Engineer: What are the target and the starting design, and how do they sit together?

The target is the UPF0122 protein DWY25_06105 from Holdemania: MSDKELAQTERMNLLIDFYGTLLTEKQRTILDYYFQEDYSLSEIAELQQTSRSAVYDLLKRCEKILEDYESKLHLLRHYQVRIAQYEKLKALHIAEVDALVEVCMQTE

The starting design is a minibinder of 94 residues: SRRRRRLQRRIERLLEQAEYFYERNAGPSSRYSIISRLAYNQLRRWHARISRAIDKLLDYYGSSDRRTRRLVRRFRRLRRRLIRAFRRRGLPVF

Folding the sequences together gives this model.
């Protein structure tokens, strides 16, 4: 897979972690097949007894729903900012700071 | 067989994704004492998915094929890296 495809898959899996409970079971199932289980569109179509184009359309709608949630709530962006700050704080090598960062990372 | 090749390719792509995620979220660049809860859960899910897929590959076709053996070795390497990363941080392993 290309680095671009790997990055997009990482992004979608992270968005599913943040927003997946807001999706229907049907939406979650197709995202899981494609992004988590790495089934192809053709394989998902066979499993769901539908056309490849119907699978593609549903996936694109689900991706848009996840991105729309992120555009308003920014849970992934804020997580990434916090992780970057934790890395900077750990680089100070101060034991008390390290202990505080450890507590924060347990909630992430 | 076509089925075997398809499952091997799927396992390979799952490994690529898990390795990418590991390197960015738990690998050597993540020398902190804790992996985030989100990263830990993602890595456990990847391990489970790949383990199940490899079990199916071995159960259906055995281990005689060279590509199958390479995928098993690659998975065992990833698994060892995950175990080390989790133990270093006091997290449960598989």
């Amino acid at each position: 897979m290309s680095d671009k495809e790997l990055a997009q898959t990482e992004r979608m899996n992270l968005l599913i972690d943040f927003y997946g409970t807001l999706l229907t079971e049907k939406q979650r199932t197709i995202l899981d097949y494609y992004f988590q289980e790495d089934y192809s569109l053709s394989e998902i179509a066979e499993l769901q007894q539908t056309s490849r184009s119907a699978v593609y359309d549903l996936l694109k709608r689900c991706e848009k729903i996840l991105e729309d949630y992120e555009s308003k709530l920014h849970l992934l962006r804020h997580y990434q900012v916090r992780i970057a700050q934790y890395e900077k704080l750990k680089a100070l090598h101060i034991a008390e700071v390290d202990a505080l960062v450890e507590v924060c990372m347990q909630t992430e | 067989s076509r089925r075997r090749r398809r499952l091997q390719r799927r396992i390979e792509r799952l490994l690529e994704q898990a390795e990418y995620f590991y390197e960015r979220n738990a690998g050597p660049s993540s020398r902190y004492s804790i992996i985030s809860r989100l990263a830990y859960n993602q890595l456990r899910r990847w391990h489970a998915r790949i383990s199940r897929a490899i079990d199916k590959l071995l159960d259906y076709y055995g281990s005689s094929d060279r590509r199958t053996r390479r995928l098993v070795r690659r998975f065992r390497r990833l698994r060892r890296r995950l175990i080390r990363a989790f133990r270093r941080r006091g997290l449960p392993v598989f």

Analyst: The structures and all effects on binding are computed predictions, not measurements. The arginine-rich binder lays its first two helices against a largely acidic surface. On helix 1, R6, R10, R13 and R24 form salt bridges with target E43, E37, D38 and E10 respectively. Binder L14 rests against target E37 and D38, while binder Y20 and F21 cover the target helix around E10.

A binder loop then passes target Y79, E87 and M105. On helix 2, L38 nestles against target L14, F18 and Y79, binder Q42 and R45 meet target D17, and binder R49 reaches target Q36 and E37. This design is the template until a candidate outranks it.

Engineer: How does Y20R/Q42R/W46Y fare?

Analyst: It ranks lower, so the template stays. Binder R20 still lies against target L6 and A7, but trades the ring's packing on target E10 for a salt bridge. Binder R42 pairs with target D17, and binder Y46 hydrogen-bonds to target N13. Elsewhere, binder Q17 and N25 lose their hydrogen bonds to target D38 and E10. The losses may outweigh the new charge pairs, though no single substitution can be blamed.

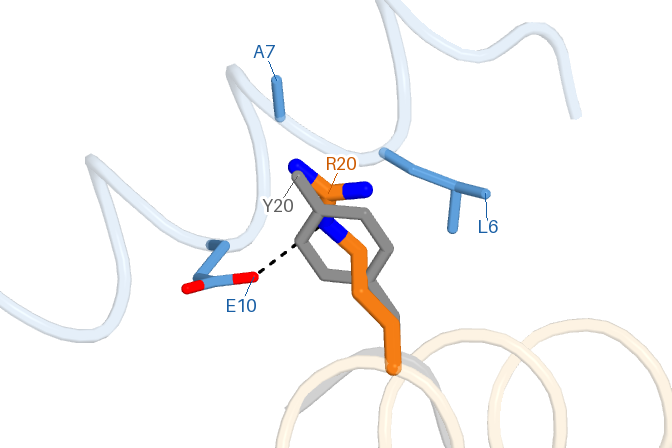
Y20R is shown beside target L6, A7 and E10, with the old side chain gray, the new one orange and the target's residues blue. Only one of the repeated predictions is pictured each time, with dashes for its possible hydrogen bonds; only those that persist from model to model count as bonds in the text.

Engineer: What about Y20R/I34A/Q42R?

Analyst: Predicted binding is greatly reduced. The candidate has no reliable placement on the target, so its new contacts cannot be read. In the template, I34 leans on target M105, and shortening it to alanine may remove a hydrophobic anchor for the loop, although the other substitutions could contribute.

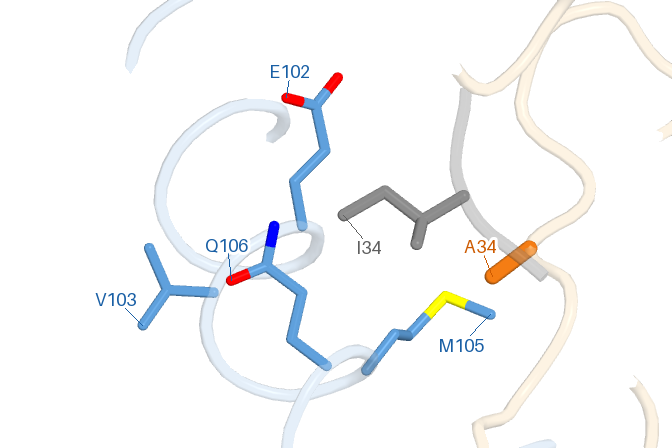
I34A is shown near target E102, V103, M105 and Q106, with the candidate laid onto the template's pose.

Engineer: Where does N25H/Y32G/Q42R land?

Analyst: It ranks far higher and becomes the template. Binder H25 keeps the hydrogen bond to target E10, while G32 gives up the tyrosine's contact with target E87. Binder R42 turns the glutamine's hydrogen bond with target D17 into a salt bridge, and engages the side chain of target N13 as well as its backbone. Binder R49 also gains a salt bridge to target D32.

A long, positive side chain seems well suited to position 42. However, Q42R also appears in both lower-ranked candidates, so the credit belongs to the combination.

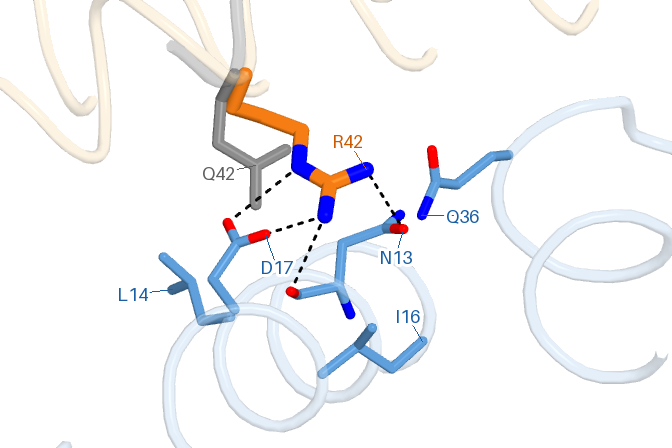
Q42R is shown among target N13, L14, I16, D17 and Q36.

Engineer: On that template, what does R31S do?

Analyst: Predicted binding is essentially unchanged, and the substitution is not kept. Binder R31 is a loop residue with no lasting hold on the target, and serine only grazes target E87. The charge here appears to matter little.

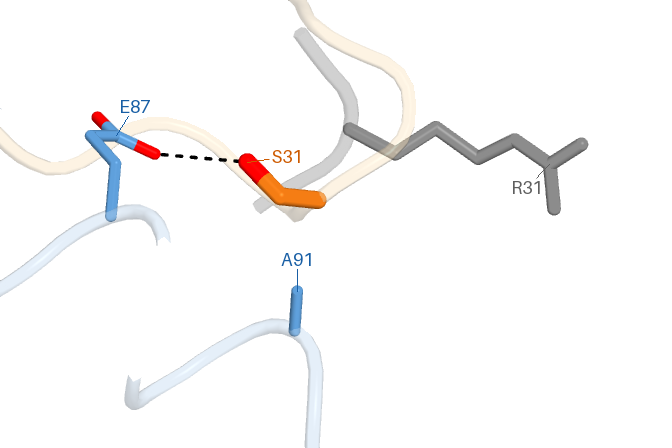
R31S is shown near target E87 and A91.

Engineer: And R10W?

Analyst: That ranks far lower. On helix 1, R10 bonds to the backbone of target E37, pairs with its carboxylate and lies against target Y39. Tryptophan keeps only the backbone hydrogen bond. Binder L14 and Q17 also lose contacts with target D38, and binder R45 loses its salt bridge to target D17. A bulky neutral ring apparently cannot replace arginine's mix of charge and reach.

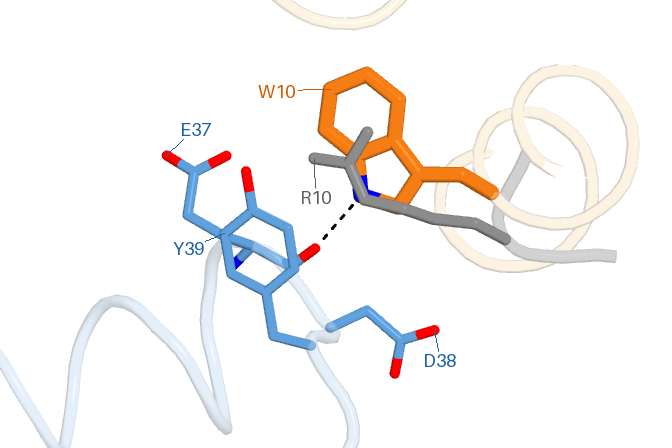
R10W is shown with target E37, D38 and Y39.

Engineer: What happens with L14H, one turn along the helix?

Analyst: Predicted binding is reduced. The leucine sits against target D38, whereas histidine sits against target E37. Binder R10 switches its salt bridge from target E37 to E43, and binder Q17 loses its hydrogen bond to target D38. The polar ring may be disturbing its neighbours' pairings.

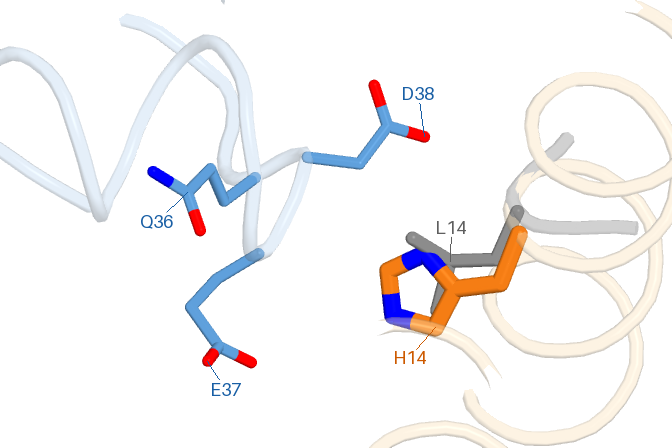
L14H is shown beside target Q36, E37 and D38.

Engineer: How does R10M/R13P/S36A compare?

Analyst: It falls far below the template, and the prediction settles on no dependable arrangement. The substitutions remove the charges that pair with target E37 and D38, along with the loop hydroxyl beside target Y79. Proline may also distort helix 1, since it lacks the backbone hydrogen bond donor that a helix uses. These effects cannot be separated.

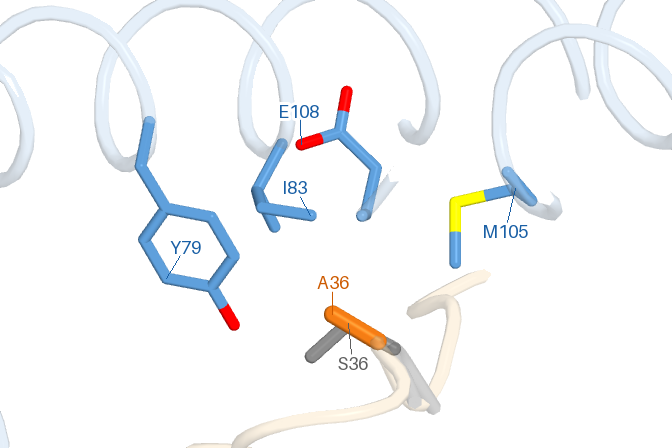
S36A is shown near target Y79, I83, M105 and E108, with the candidate superimposed on the template's pose.

Engineer: What is the outcome of R49I?

Analyst: Predicted binding is improved, and I49 joins the template. On helix 2, the arginine forms salt bridges with target D32 and E37. Isoleucine gives these up and fits against target Q36 and E37. A compact hydrophobic group may suit the carbon portions of those side chains, while exposed salt bridges often yield little once the costs of shedding water and fixing a flexible arginine are paid.

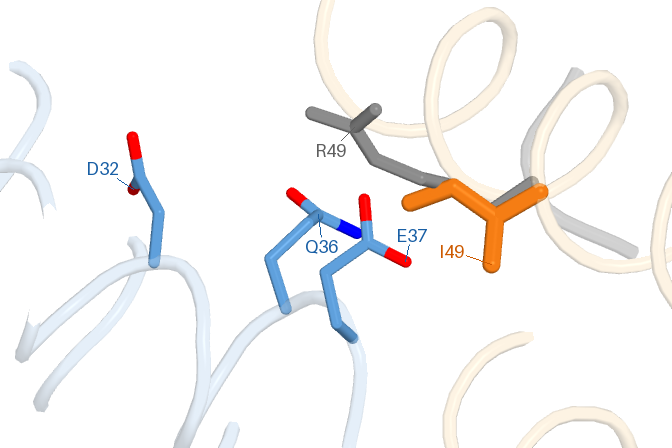
R49I is shown with target D32, Q36 and E37.

Engineer: With I49 in place, how does L14K do?

Analyst: It ranks lower. Lysine keeps the leucine's packing on target E37 and D38 and adds hydrogen bonds to the backbone of target F35 and Q36. But binder R10 loses both its salt bridge and its backbone bond to target E37, pairing with target E43 instead, and binder Q17 loses its bond to target D38. As with histidine, a polar residue here seems to make its contacts at its neighbours' expense.

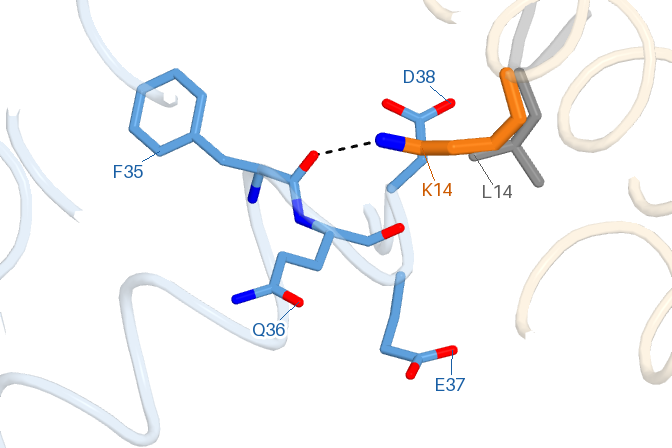
L14K is shown alongside target F35, Q36, E37 and D38.

Engineer: What comes of Y20I/S30V/L38I?

Analyst: A large drop in predicted binding. Binder Y20 spans target L6, A7 and E10, but isoleucine reaches only L6. Binder I38 touches target F18, Y79 and E108, yet lacks the leucine's backbone-to-backbone bond with E108. Loop position 30 merely brushes target E87 either way, and binder R6 loses its salt bridge to target E43. The lost aromatic cover and backbone bond are both plausible causes.

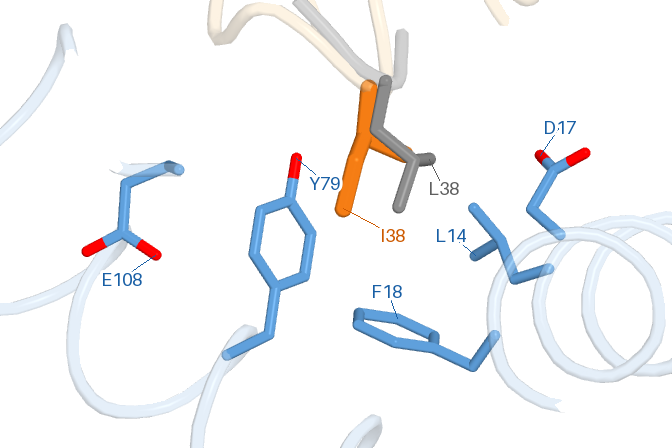
L38I is shown among target L14, D17, F18, Y79 and E108.

Engineer: And R10Y/Y20G/R42Y?

Analyst: This candidate ranks far lower, with no trustworthy bound position. It removes the positive charges facing target E37 and D17 and the ring covering target L6, A7 and E10. Glycine also tends to loosen helices. Several parts of the interface probably suffer at once.

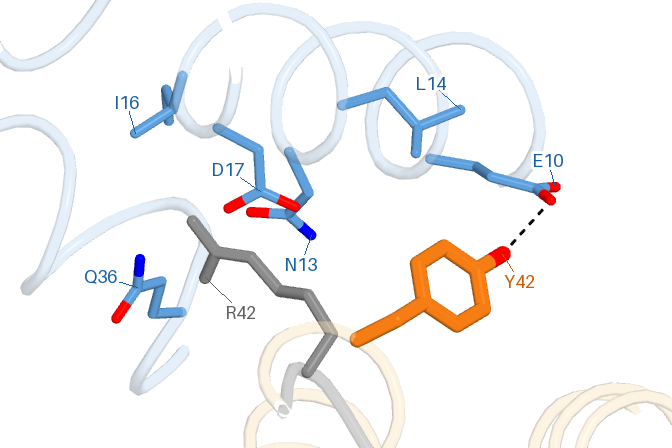
R42Y is shown with target E10, N13, L14, I16, D17 and Q36.

Engineer: Where does R13V/S36V/W46N rank?

Analyst: Lower than the template. Binder V13 still touches target D38, but loses the salt bridge and the contact with target M1. Binder V36 adds packing against target I83 and M105 while giving up the hydrogen bond to target Y79, and nearby binder R37 and L38 lose their backbone bonds to target E108. Binder position 46 goes from faint contact to nothing persistent. The added hydrophobic contact apparently does not repay the polar losses.

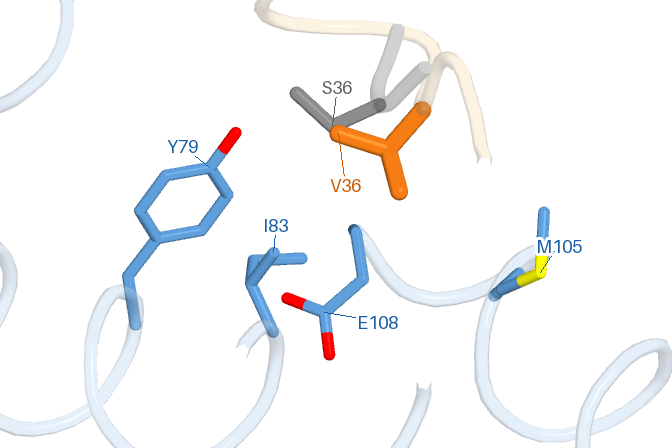
S36V is shown beside target Y79, I83, M105 and E108.

Engineer: What does R6Y/Y20A/I35V give?

Analyst: Predicted binding is sharply reduced. Binder Y6 hydrogen-bonds to target E43, but the arginine's salt bridge and its bond to the backbone of target D38 are gone. Binder A20 retains only target L6 from the tyrosine's footprint. Loop position 35 hardly meets target M105 with either residue, so the helix 1 substitutions are the likelier causes.

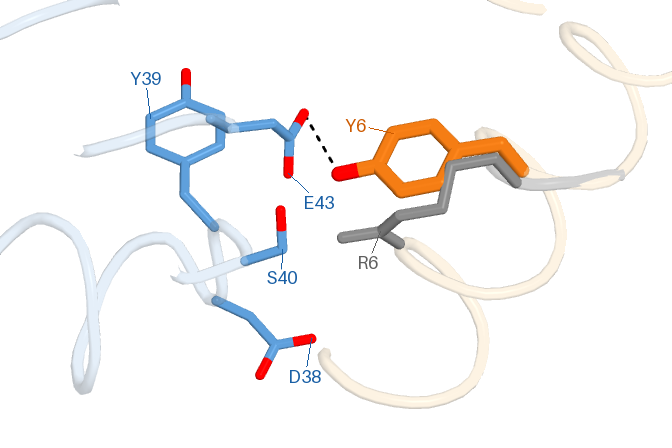
R6Y is shown near target D38, Y39, S40 and E43.

Engineer: How about L38R/W46Y/I49R?

Analyst: It ranks lower. Binder R38 stays against target F18, keeps the backbone bond to target E108 and reaches the backbone of target D17. Binder Y46 gains a hydrogen bond to target N13 as binder R42 loses one, which suggests competition. Binder R49 regains its salt bridges to target D32 and E37. Undoing the favorable R49I could explain the drop, leaving the effects of the other substitutions uncertain.

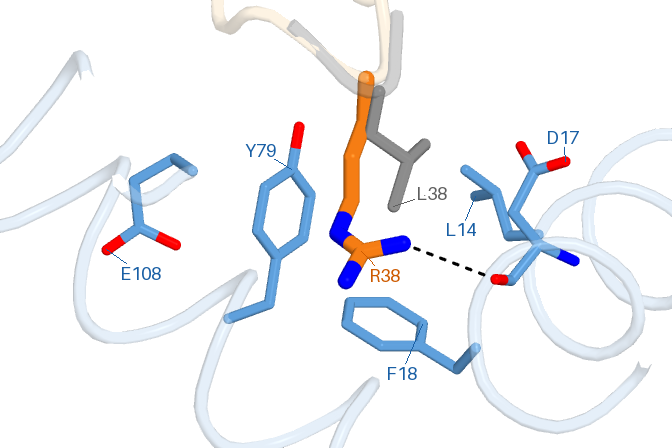
L38R is shown among target L14, D17, F18, Y79 and E108.

Engineer: What does I34V change?

Analyst: The ranking is about level, so the template keeps I34. Both side chains lie against target Y86, E87, K90 and M105, and valine also meets target I83. This patch seems to tolerate a slightly smaller branched hydrophobic residue.

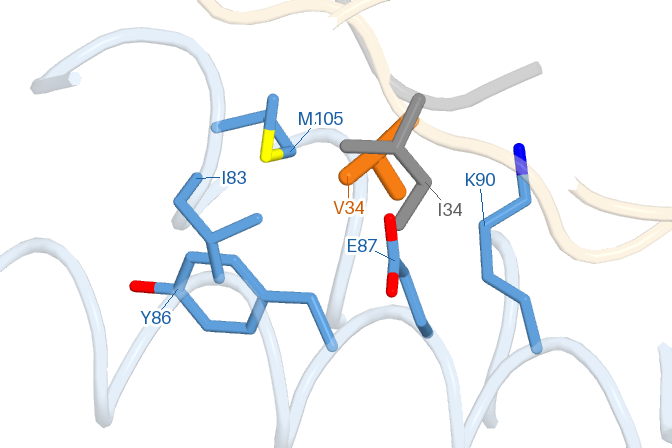
I34V is shown with target I83, Y86, E87, K90 and M105.

Engineer: And R13W/R42Q/R89T?

Analyst: It ranks far lower. Binder W13 spreads over target M1, E5, L6 and D38, but holds D38 by a hydrogen bond in place of a salt bridge, and binder Q17 loses its bond to that residue. Binder Q42 makes just a hydrogen bond to target D17, losing the charge pair and the links to target N13 and Q36. Position 89, on helix 3, stays clear of the target, so losing the interface arginines probably matters most.

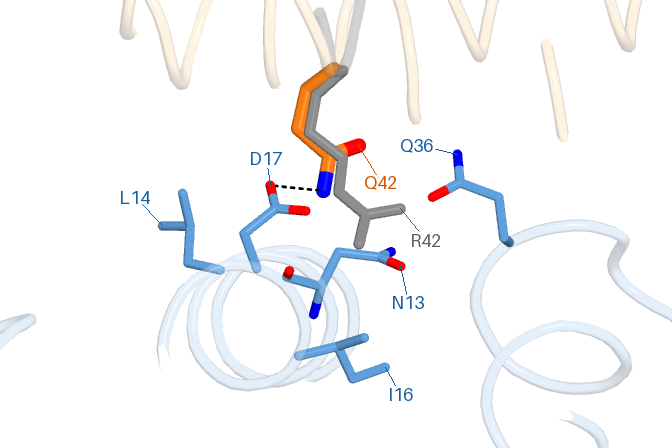
R42Q is shown beside target N13, L14, I16, D17 and Q36.

Engineer: Which design is best overall?

Analyst: The template carrying N25H/Y32G/Q42R/R49I, which ranks far higher than the start and has a confidently predicted interface.

Its sequence is: SRRRRRLQRRIERLLEQAEYFYERHAGPSSRGSIISRLAYNRLRRWHAIISRAIDKLLDYYGSSDRRTRRLVRRFRRLRRRLIRAFRRRGLPVF

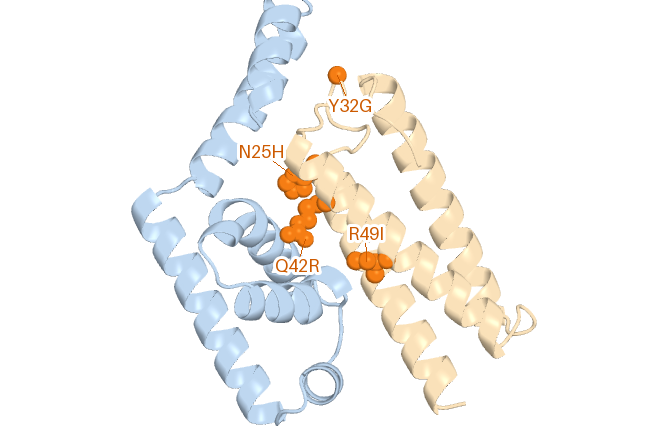
The whole final complex is shown with the target pale blue, the binder pale orange and the side chains that differ from the start as orange spheres.

Engineer: What does this target want from a binder?

Analyst: The predictions favor arginines aimed at particular acidic residues. The clearest case is binder R10 against target E37. Binder R6, R13 and R42, facing target E43, D38 and D17, look important too, though they change only in combinations. Charge is not favored everywhere: isoleucine outranks arginine at binder position 49, and leucine outranks histidine and lysine at 14.

They also favor a broad aromatic side chain at binder position 20, since every candidate replacing Y20 ranks lower, always alongside other substitutions. Isoleucine or valine suits binder position 34 near target M105. Binder S36 and L38 appear worth keeping for their bonds to target Y79 and E108, and H25 and G32 are supported only together with R42.

The changes to avoid are swapping the key arginines for neutral residues, even large aromatic ones, and adding polar contacts that displace existing ones. In particular, every candidate that loses the hydrogen bond from binder Q17 to target D38 has reduced predicted binding.